Tuning a nanobody against a Bacteroidota phosphatase

The target is a protein tyrosine/serine phosphatase from Bacteroidota, possibly one domain of a larger protein. The site is a patch of helices and adjoining loops near its C-terminal end, and the binder is a nanobody of 119 residues. The structures and binding effects described here are plausible, but all of them are computed and none is measured.

Target sequence: MKMYKRTFVLAGLLLVLCVSNAGAQTLTRSEKWGKPVERNYLHNLYSICETVFRSEQPDSLAFSELSTMGVKSILNLRDKHSDSKLVGGLPLNLYNVNMKASDFSDKEIVESLQILHKSPKPVLVHCKHGSDRTGVVIAMYRIVFQNWTKKEAIDEMINGNYGFHQKYTNIPLYIEQVNVEKIRQLVFSTN

Starting nanobody: EVQLQESGGGLVQAGGSLRLSCAASGRTISTYDIGWFRQAPGKEREFVAEIRSKGGRTYYADSVKGRFTISRDNAKNTVYLQMNSLKPEDTAVYYCAAWNVDEPNTTYWGQGTQVTVSS

Numbering runs sequentially along each chain, without an antibody scheme. On the target, the site takes in Asp103 to Val110 and the stretch from Glu176 to Asn191. The nanobody meets it with its three CDR loops and part of its framework. Each trial alters the reference, meaning the best design so far, and is compared with it. Changes are always in the binder.

What happens with D33K, which reverses a charge in CDR1?

Prediction: A large loss, so the reference stays. Binder Asp33 rests against target Lys182 and forms a salt bridge with it, while also lying near the like charge of target Asp106. With lysine, the model finds no convincing way to dock the nanobody. Setting a positive charge against Lys182 probably costs more than relief near Asp106 can repay.

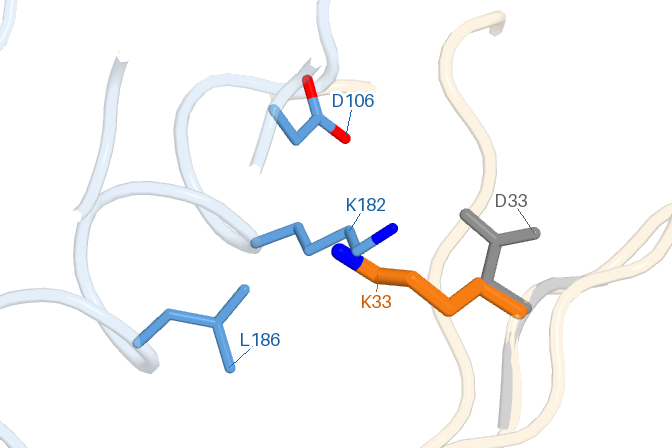
D33K laid onto the earlier pose near target Asp106, Lys182 and Leu186, with the old side chain gray, the new one orange and target residues blue. Only one of the repeated predictions is pictured each time, with dashes for its possible hydrogen bonds; the text goes by what most predictions agree on, which may be fewer bonds.

How do Y59W in CDR2 and T106H in CDR3 fare together?

Prediction: The pair is expected to enhance affinity greatly and becomes the reference. Binder Tyr59 lies against target Lys107, whereas tryptophan also reaches Val110 and Leu186. Its broader ring seems well suited to those nonpolar side chains. Binder residue 106 only grazes target Asn179 and Glu181, before and after, and binder Glu50 now sits near the like charge of target Asp106. The contacts point toward the tryptophan, but this trial cannot divide the credit.

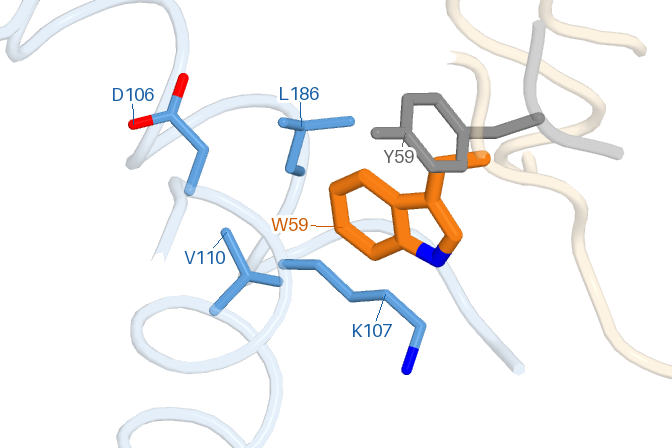
Y59W with target Asp106, Lys107, Val110 and Leu186.

What does P104D do in the middle of CDR3?

Prediction: The variant comes out far behind and is dropped. Binder Pro104 makes backbone hydrogen bonds with target Val180 and Glu181, and the aspartate version has no reliable pose. Proline restricts the backbone, so its ring may hold the loop in the shape those bonds require.

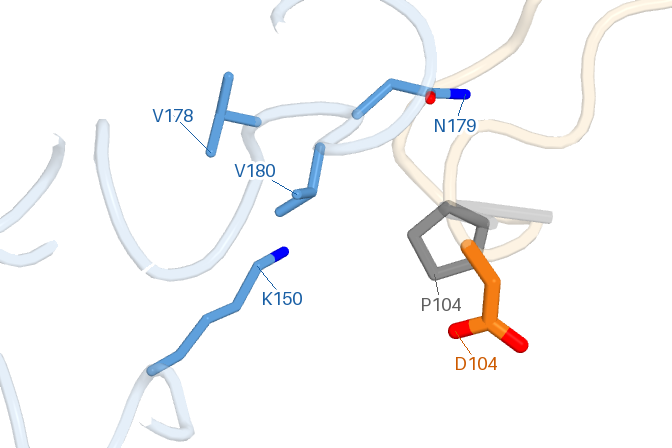
P104D laid onto the earlier pose, with target Lys150, Val178, Asn179 and Val180.

What about D33E in CDR1 combined with T107Q in CDR3?

Prediction: This design is much less likely to bind, by the model, and neither change is kept. Glutamate preserves the charge that binder Asp33 offers to target Lys182 but carries it farther out. Glutamine enlarges binder Thr107, which just brushes target Glu181 and Gln185. No dependable complex emerges, and either longer side chain could be responsible.

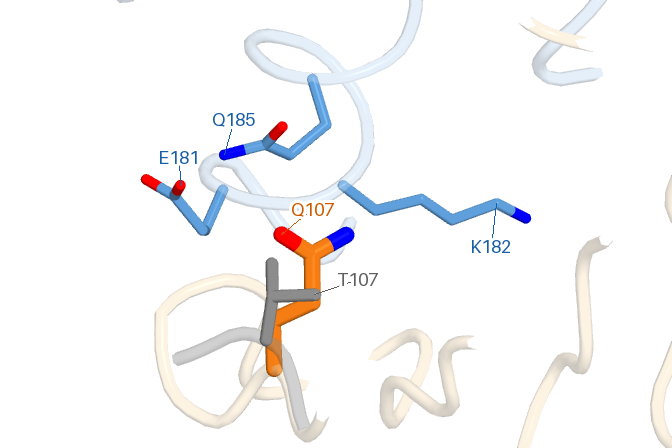
T107Q laid onto the earlier pose, with target Glu181, Lys182 and Gln185.

Where do D33Y in CDR1 and N100L in CDR3 lead?

Prediction: They are far inferior by the score, and the reference holds. Tyrosine removes the acid that pairs with target Lys182. Leucine replaces binder Asn100, whose backbone hydrogen bonds to target Asn179. Such a bond could in principle survive a new side chain, but the model cannot place this variant with confidence. The lost charge is a likely contributor, though the two effects are not separated.

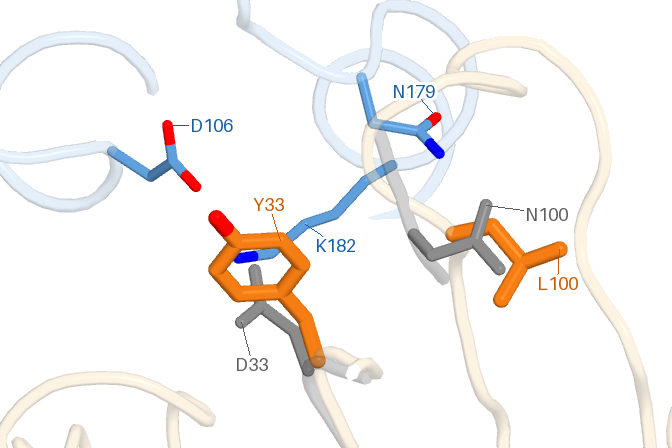
D33Y and N100L laid onto the earlier pose, with target Asp106, Asn179 and Lys182.

How does R52Y in CDR2 compare?

Prediction: It is about level with the reference and is not adopted. Binder Arg52 makes only glancing contact with target Ser105. Tyrosine settles against Ser105 and Asp106 and hydrogen bonds to the backbone of Asp106. The fit looks closer, yet the extra contacts bring no clear predicted benefit here.

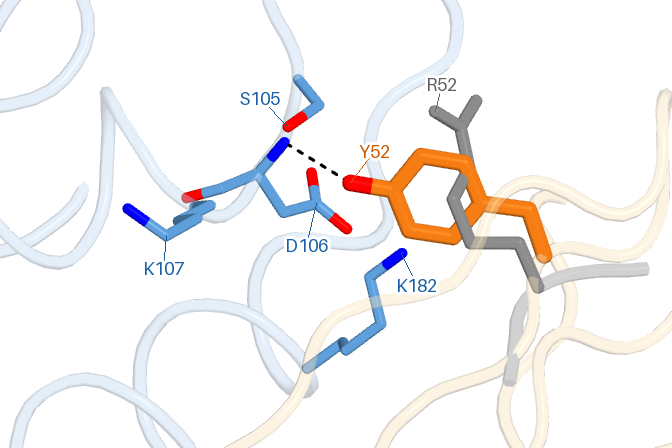
R52Y with target Ser105, Asp106, Lys107 and Lys182.

What is the effect of W99L, near the start of CDR3?

Prediction: It is expected to reduce affinity sharply, so tryptophan stays. Binder Trp99 lies against target Asn179 and Lys182, and with leucine the docking becomes uncertain. Leucine is hydrophobic too, but it probably lacks the broad, flat face needed to cover both residues.

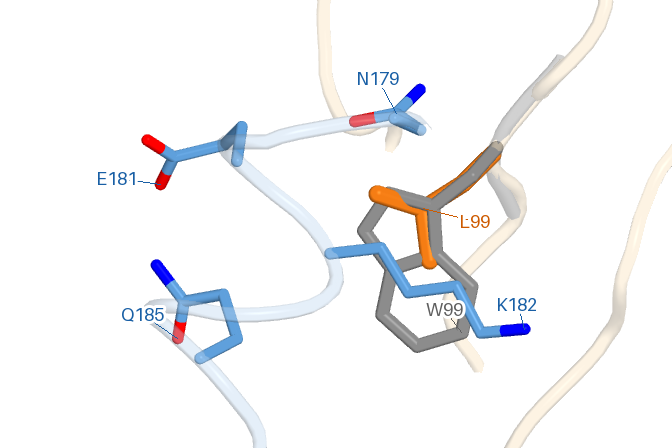
W99L laid onto the earlier pose, with target Asn179, Glu181, Lys182 and Gln185.

And W99F, with a different aromatic ring?

Prediction: Phenylalanine also brings a large loss and is set aside. This variant does dock, with binder Phe99 against target Lys182 and Gln185, but the packing on Asn179 is gone. Aromatic character alone appears insufficient, and the reach of tryptophan's double ring may be what counts.

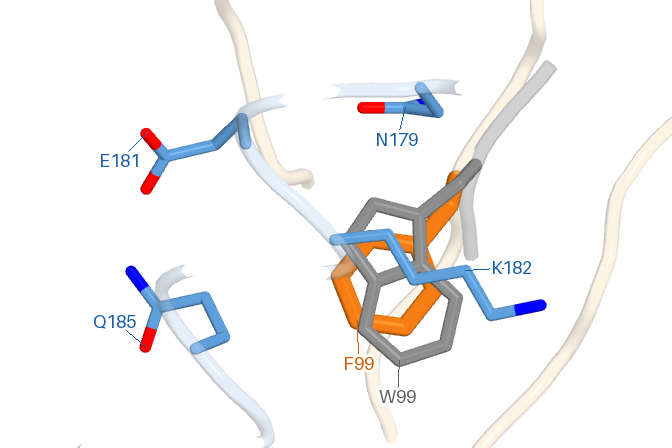
W99F with target Asn179, Glu181, Lys182 and Gln185.

What does W99H give at the same position?

Prediction: Histidine falls far behind, leaving the reference unchanged. Its ring is smaller and more polar than tryptophan's, and no trustworthy pose replaces the one in which Trp99 covers target Asn179 and Lys182. All three substitutes shrink the side chain, which supports size and shape as the explanation.

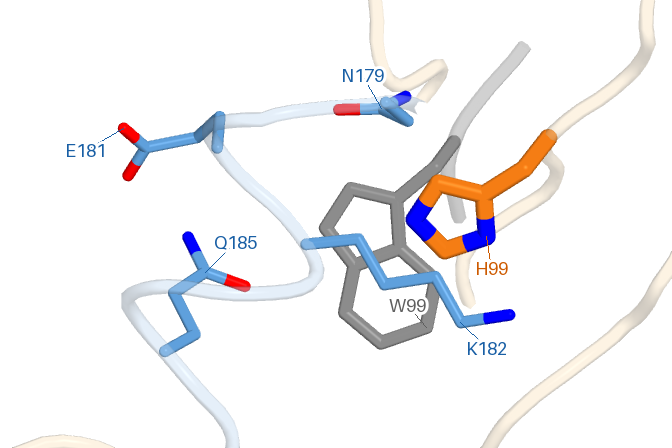
W99H with target Asn179, Glu181, Lys182 and Gln185.

How does T107S, late in CDR3, turn out?

Prediction: Serine comes out ahead and joins the reference. Like threonine, binder Ser107 hardly meets target Glu181 and Gln185. The new contact is elsewhere, a hydrogen bond from framework Arg45 to target Ser189. Removing a methyl group may let the nanobody settle a little differently, but the local contacts do not explain the gain.

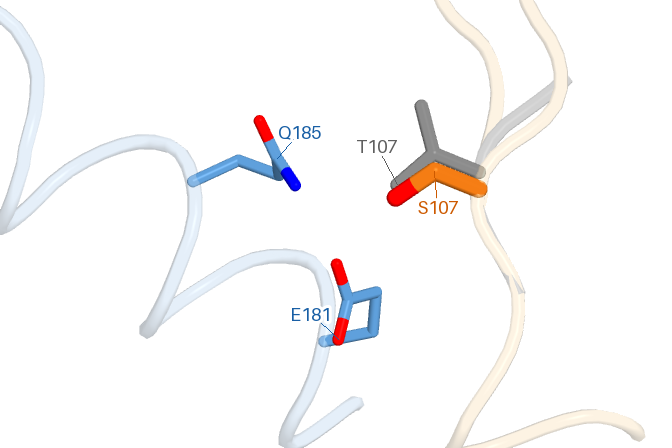
T107S with target Glu181 and Gln185.

What follows from E50P, at the start of CDR2?

Prediction: The variant is much less likely to bind, by the model, and is discarded. Binder Glu50 resembles Asp33, resting on target Lys182 in a salt bridge despite the nearby Asp106. With proline there is no credible complex. It removes the charge and may also distort the strand, and either could account for the result.

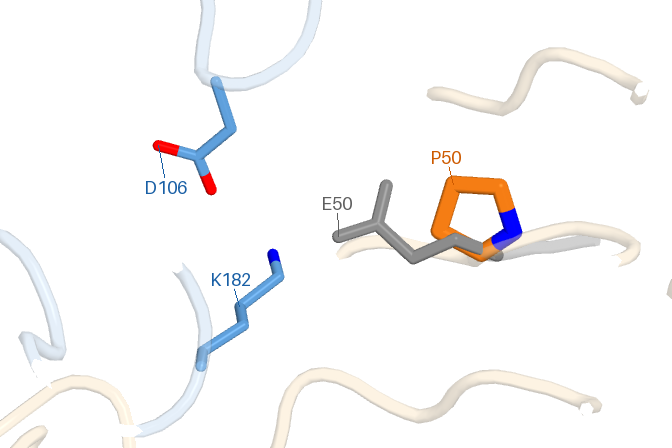
E50P laid onto the earlier pose, with target Asp106 and Lys182.

What if D33G removes that CDR1 side chain altogether?

Prediction: A steep drop in expected affinity keeps Asp33 in place. Glycine can neither rest against target Lys182 nor pair with its charge, and the model settles on no firm pose. Because glycine adds no bulk or opposing charge, this suggests that the aspartate itself contributes, and that its salt bridge is worth the proximity to target Asp106.

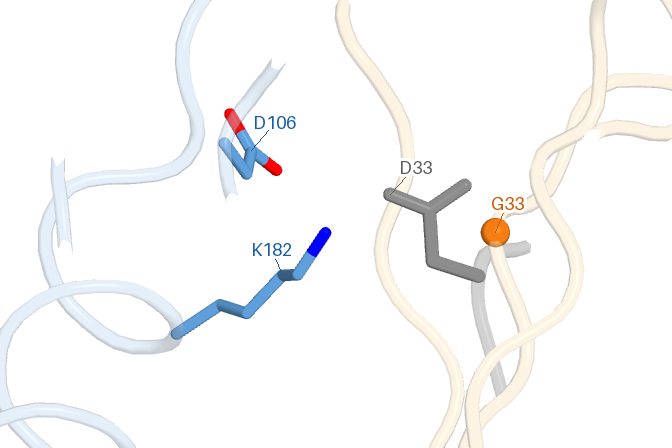
D33G with target Asp106 and Lys182.

How does CDR3 respond to P104I with S107P?

Prediction: The combination is far inferior by the score and is not kept. It takes proline from binder position 104, where the backbone bonds to target Val180 and Glu181, and puts one at 107, on the fringe of Glu181 and Gln185. The resulting pose is unreliable. Both changes could reshape the loop, so the result agrees with a need for Pro104 without isolating it.

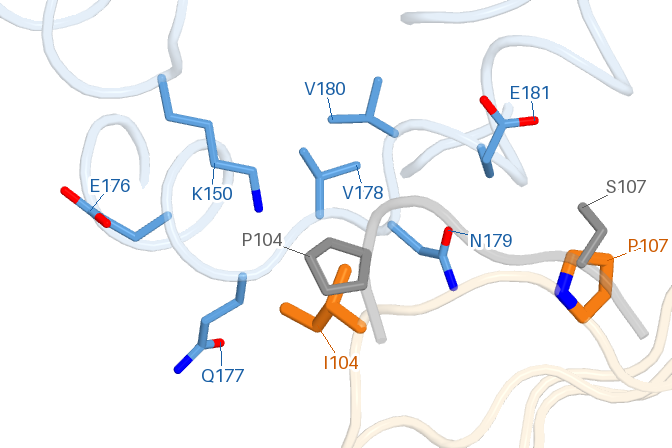
P104I and S107P with target Lys150 and Glu176 through Glu181.

What does R52Y do now that the reference carries Ser107?

Prediction: This time it is a gain, and Tyr52 is carried forward. Binder Arg52 only skims target Asp106 and Lys182 in this reference. Tyrosine again lies against Ser105 and Asp106 and bonds to the backbone of Asp106, plausibly offering a snugger fit than the flexible arginine. These are the same contacts it made earlier, so they do not explain the different outcome. The benefit may depend on the background or be less robust than it looks.

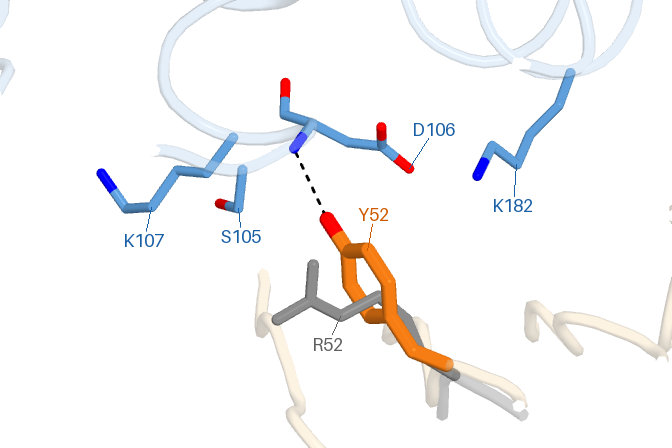
R52Y with target Ser105, Asp106, Lys107 and Lys182.

What comes of N105E, which adds a charge to CDR3?

Prediction: Expected affinity is essentially unchanged, and Asn105 remains. The binder's asparagine lightly touches target Val180, Glu181 and Arg184, while glutamate grazes only Glu181 and forms no salt bridge with Arg184. Framework Arg45 gains a hydrogen bond to the backbone of target Gln185, with no net effect. Position 105 seems peripheral enough to tolerate the charge.

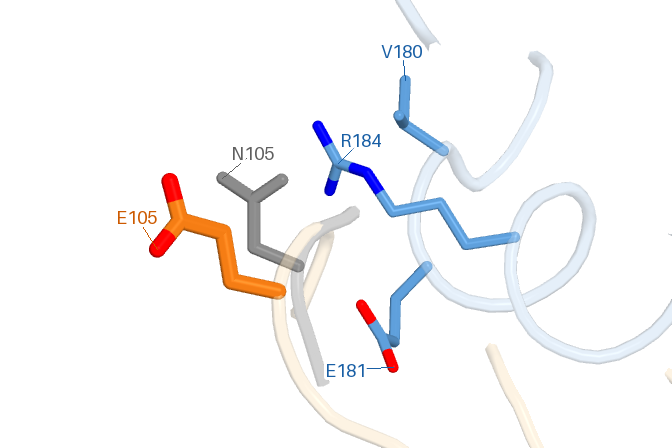
N105E with target Val180, Glu181 and Arg184.

Where does S107G leave the design?

Prediction: Glycine is superior by the score and enters the reference. Binder Ser107 has faint contact with target Glu181 and Gln185, and glycine retains only the touch on Glu181. Meanwhile, the backbone of binder His106 gains a hydrogen bond to target Asn179, and Arg45 bonds to the backbone of Gln185. Threonine to serine to glycine improves the prediction at each step, suggesting that less bulk here lets the neighbouring residues sit better.

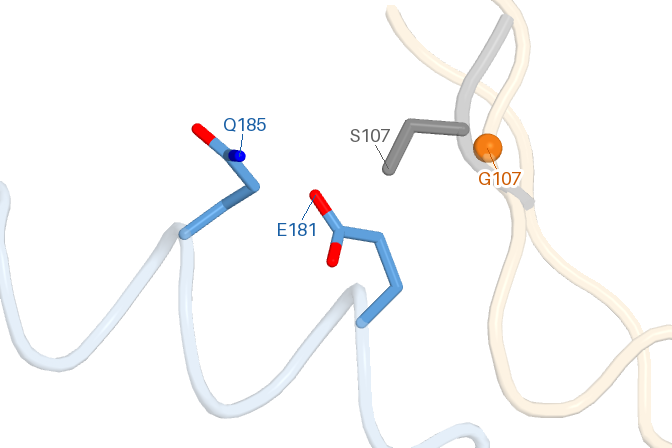
S107G with target Glu181 and Gln185.

What happens when W59Y restores the original CDR2 residue?

Prediction: The reversal comes out far behind, so Trp59 stays. In the reference it spans target Asp106, Lys107, Val110 and Leu186, while tyrosine keeps only Lys107. Binder Tyr52 also loses its packing on Ser105 and its bond to the Asp106 backbone, and Arg45 loses its bond to the Gln185 backbone. Binder Asp33 gains packing on Lys182, evidently too little to compensate. This single change shows that tryptophan matters to the prediction in its own right, perhaps by seating the surrounding interface as well.

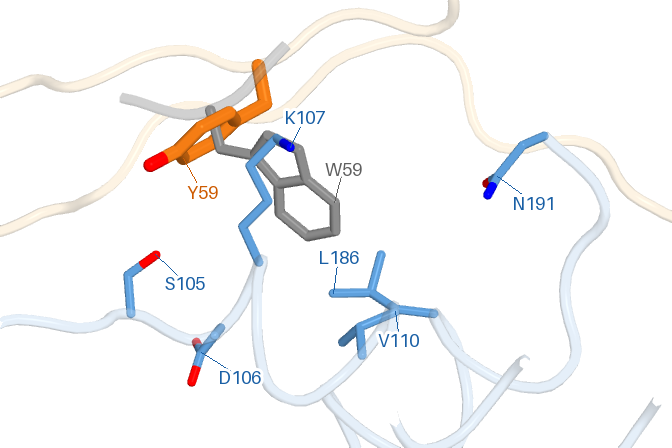
W59Y with target Ser105, Asp106, Lys107, Val110, Leu186 and Asn191.

How does E103H in CDR3 fare?

Prediction: It is a large loss and is not retained. Binder Glu103 hydrogen bonds to target Asn179 through its backbone, and the histidine variant cannot be docked with confidence. A backbone contact does not explain why the side chain matters. Glutamate may support the loop's shape or overall charge.

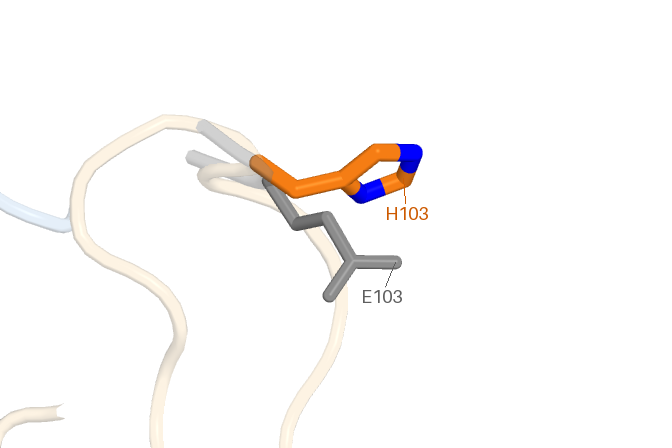
E103H, with no target residue close enough to be drawn.

The best design overall is the one reached with S107G. Relative to the start it carries R52Y, Y59W, T106H and T107G, comes out far ahead in the prediction, and has a confidently modelled interface. T106H is never tested alone, so its own contribution is unknown.

Final nanobody: EVQLQESGGGLVQAGGSLRLSCAASGRTISTYDIGWFRQAPGKEREFVAEIYSKGGRTWYADSVKGRFTISRDNAKNTVYLQMNSLKPEDTAVYYCAAWNVDEPNHGYWGQGTQVTVSS

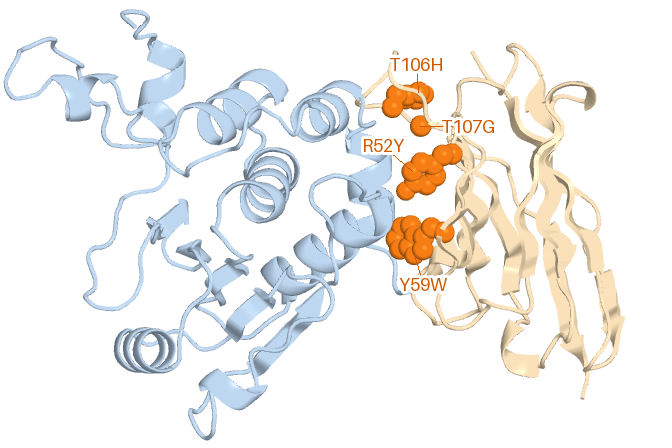
The whole final complex, with the target pale blue, the binder pale orange and the side chains that differ from the start as orange spheres.

So what does this target want from a binder? The predictions favor acids at binder positions 33 and 50, specifically aspartate and glutamate, paired with target Lys182 even though Asp106 is close. They favor tryptophan at 59 to cover target Lys107, Val110 and Leu186, and tryptophan at 99 to lie across Asn179 and Lys182. Tyrosine at 52, against target Ser105 and Asp106, is a more tentative preference.

In CDR3, the predictions favor keeping Glu103 and Pro104, whose backbones engage target Asn179 to Glu181, and using glycine at 107, while 105 accepts either asparagine or glutamate. Binder Arg57 pairs with target Asp103 in the final model, and framework Phe37, Glu44, Arg45, Phe47 and Trp109 line the target from Gln185 to Asn191, though none of these is varied. The changes to avoid, by the model, are removing either acid beside Lys182, shrinking either tryptophan at 59 or 99, and replacing Glu103 or Pro104.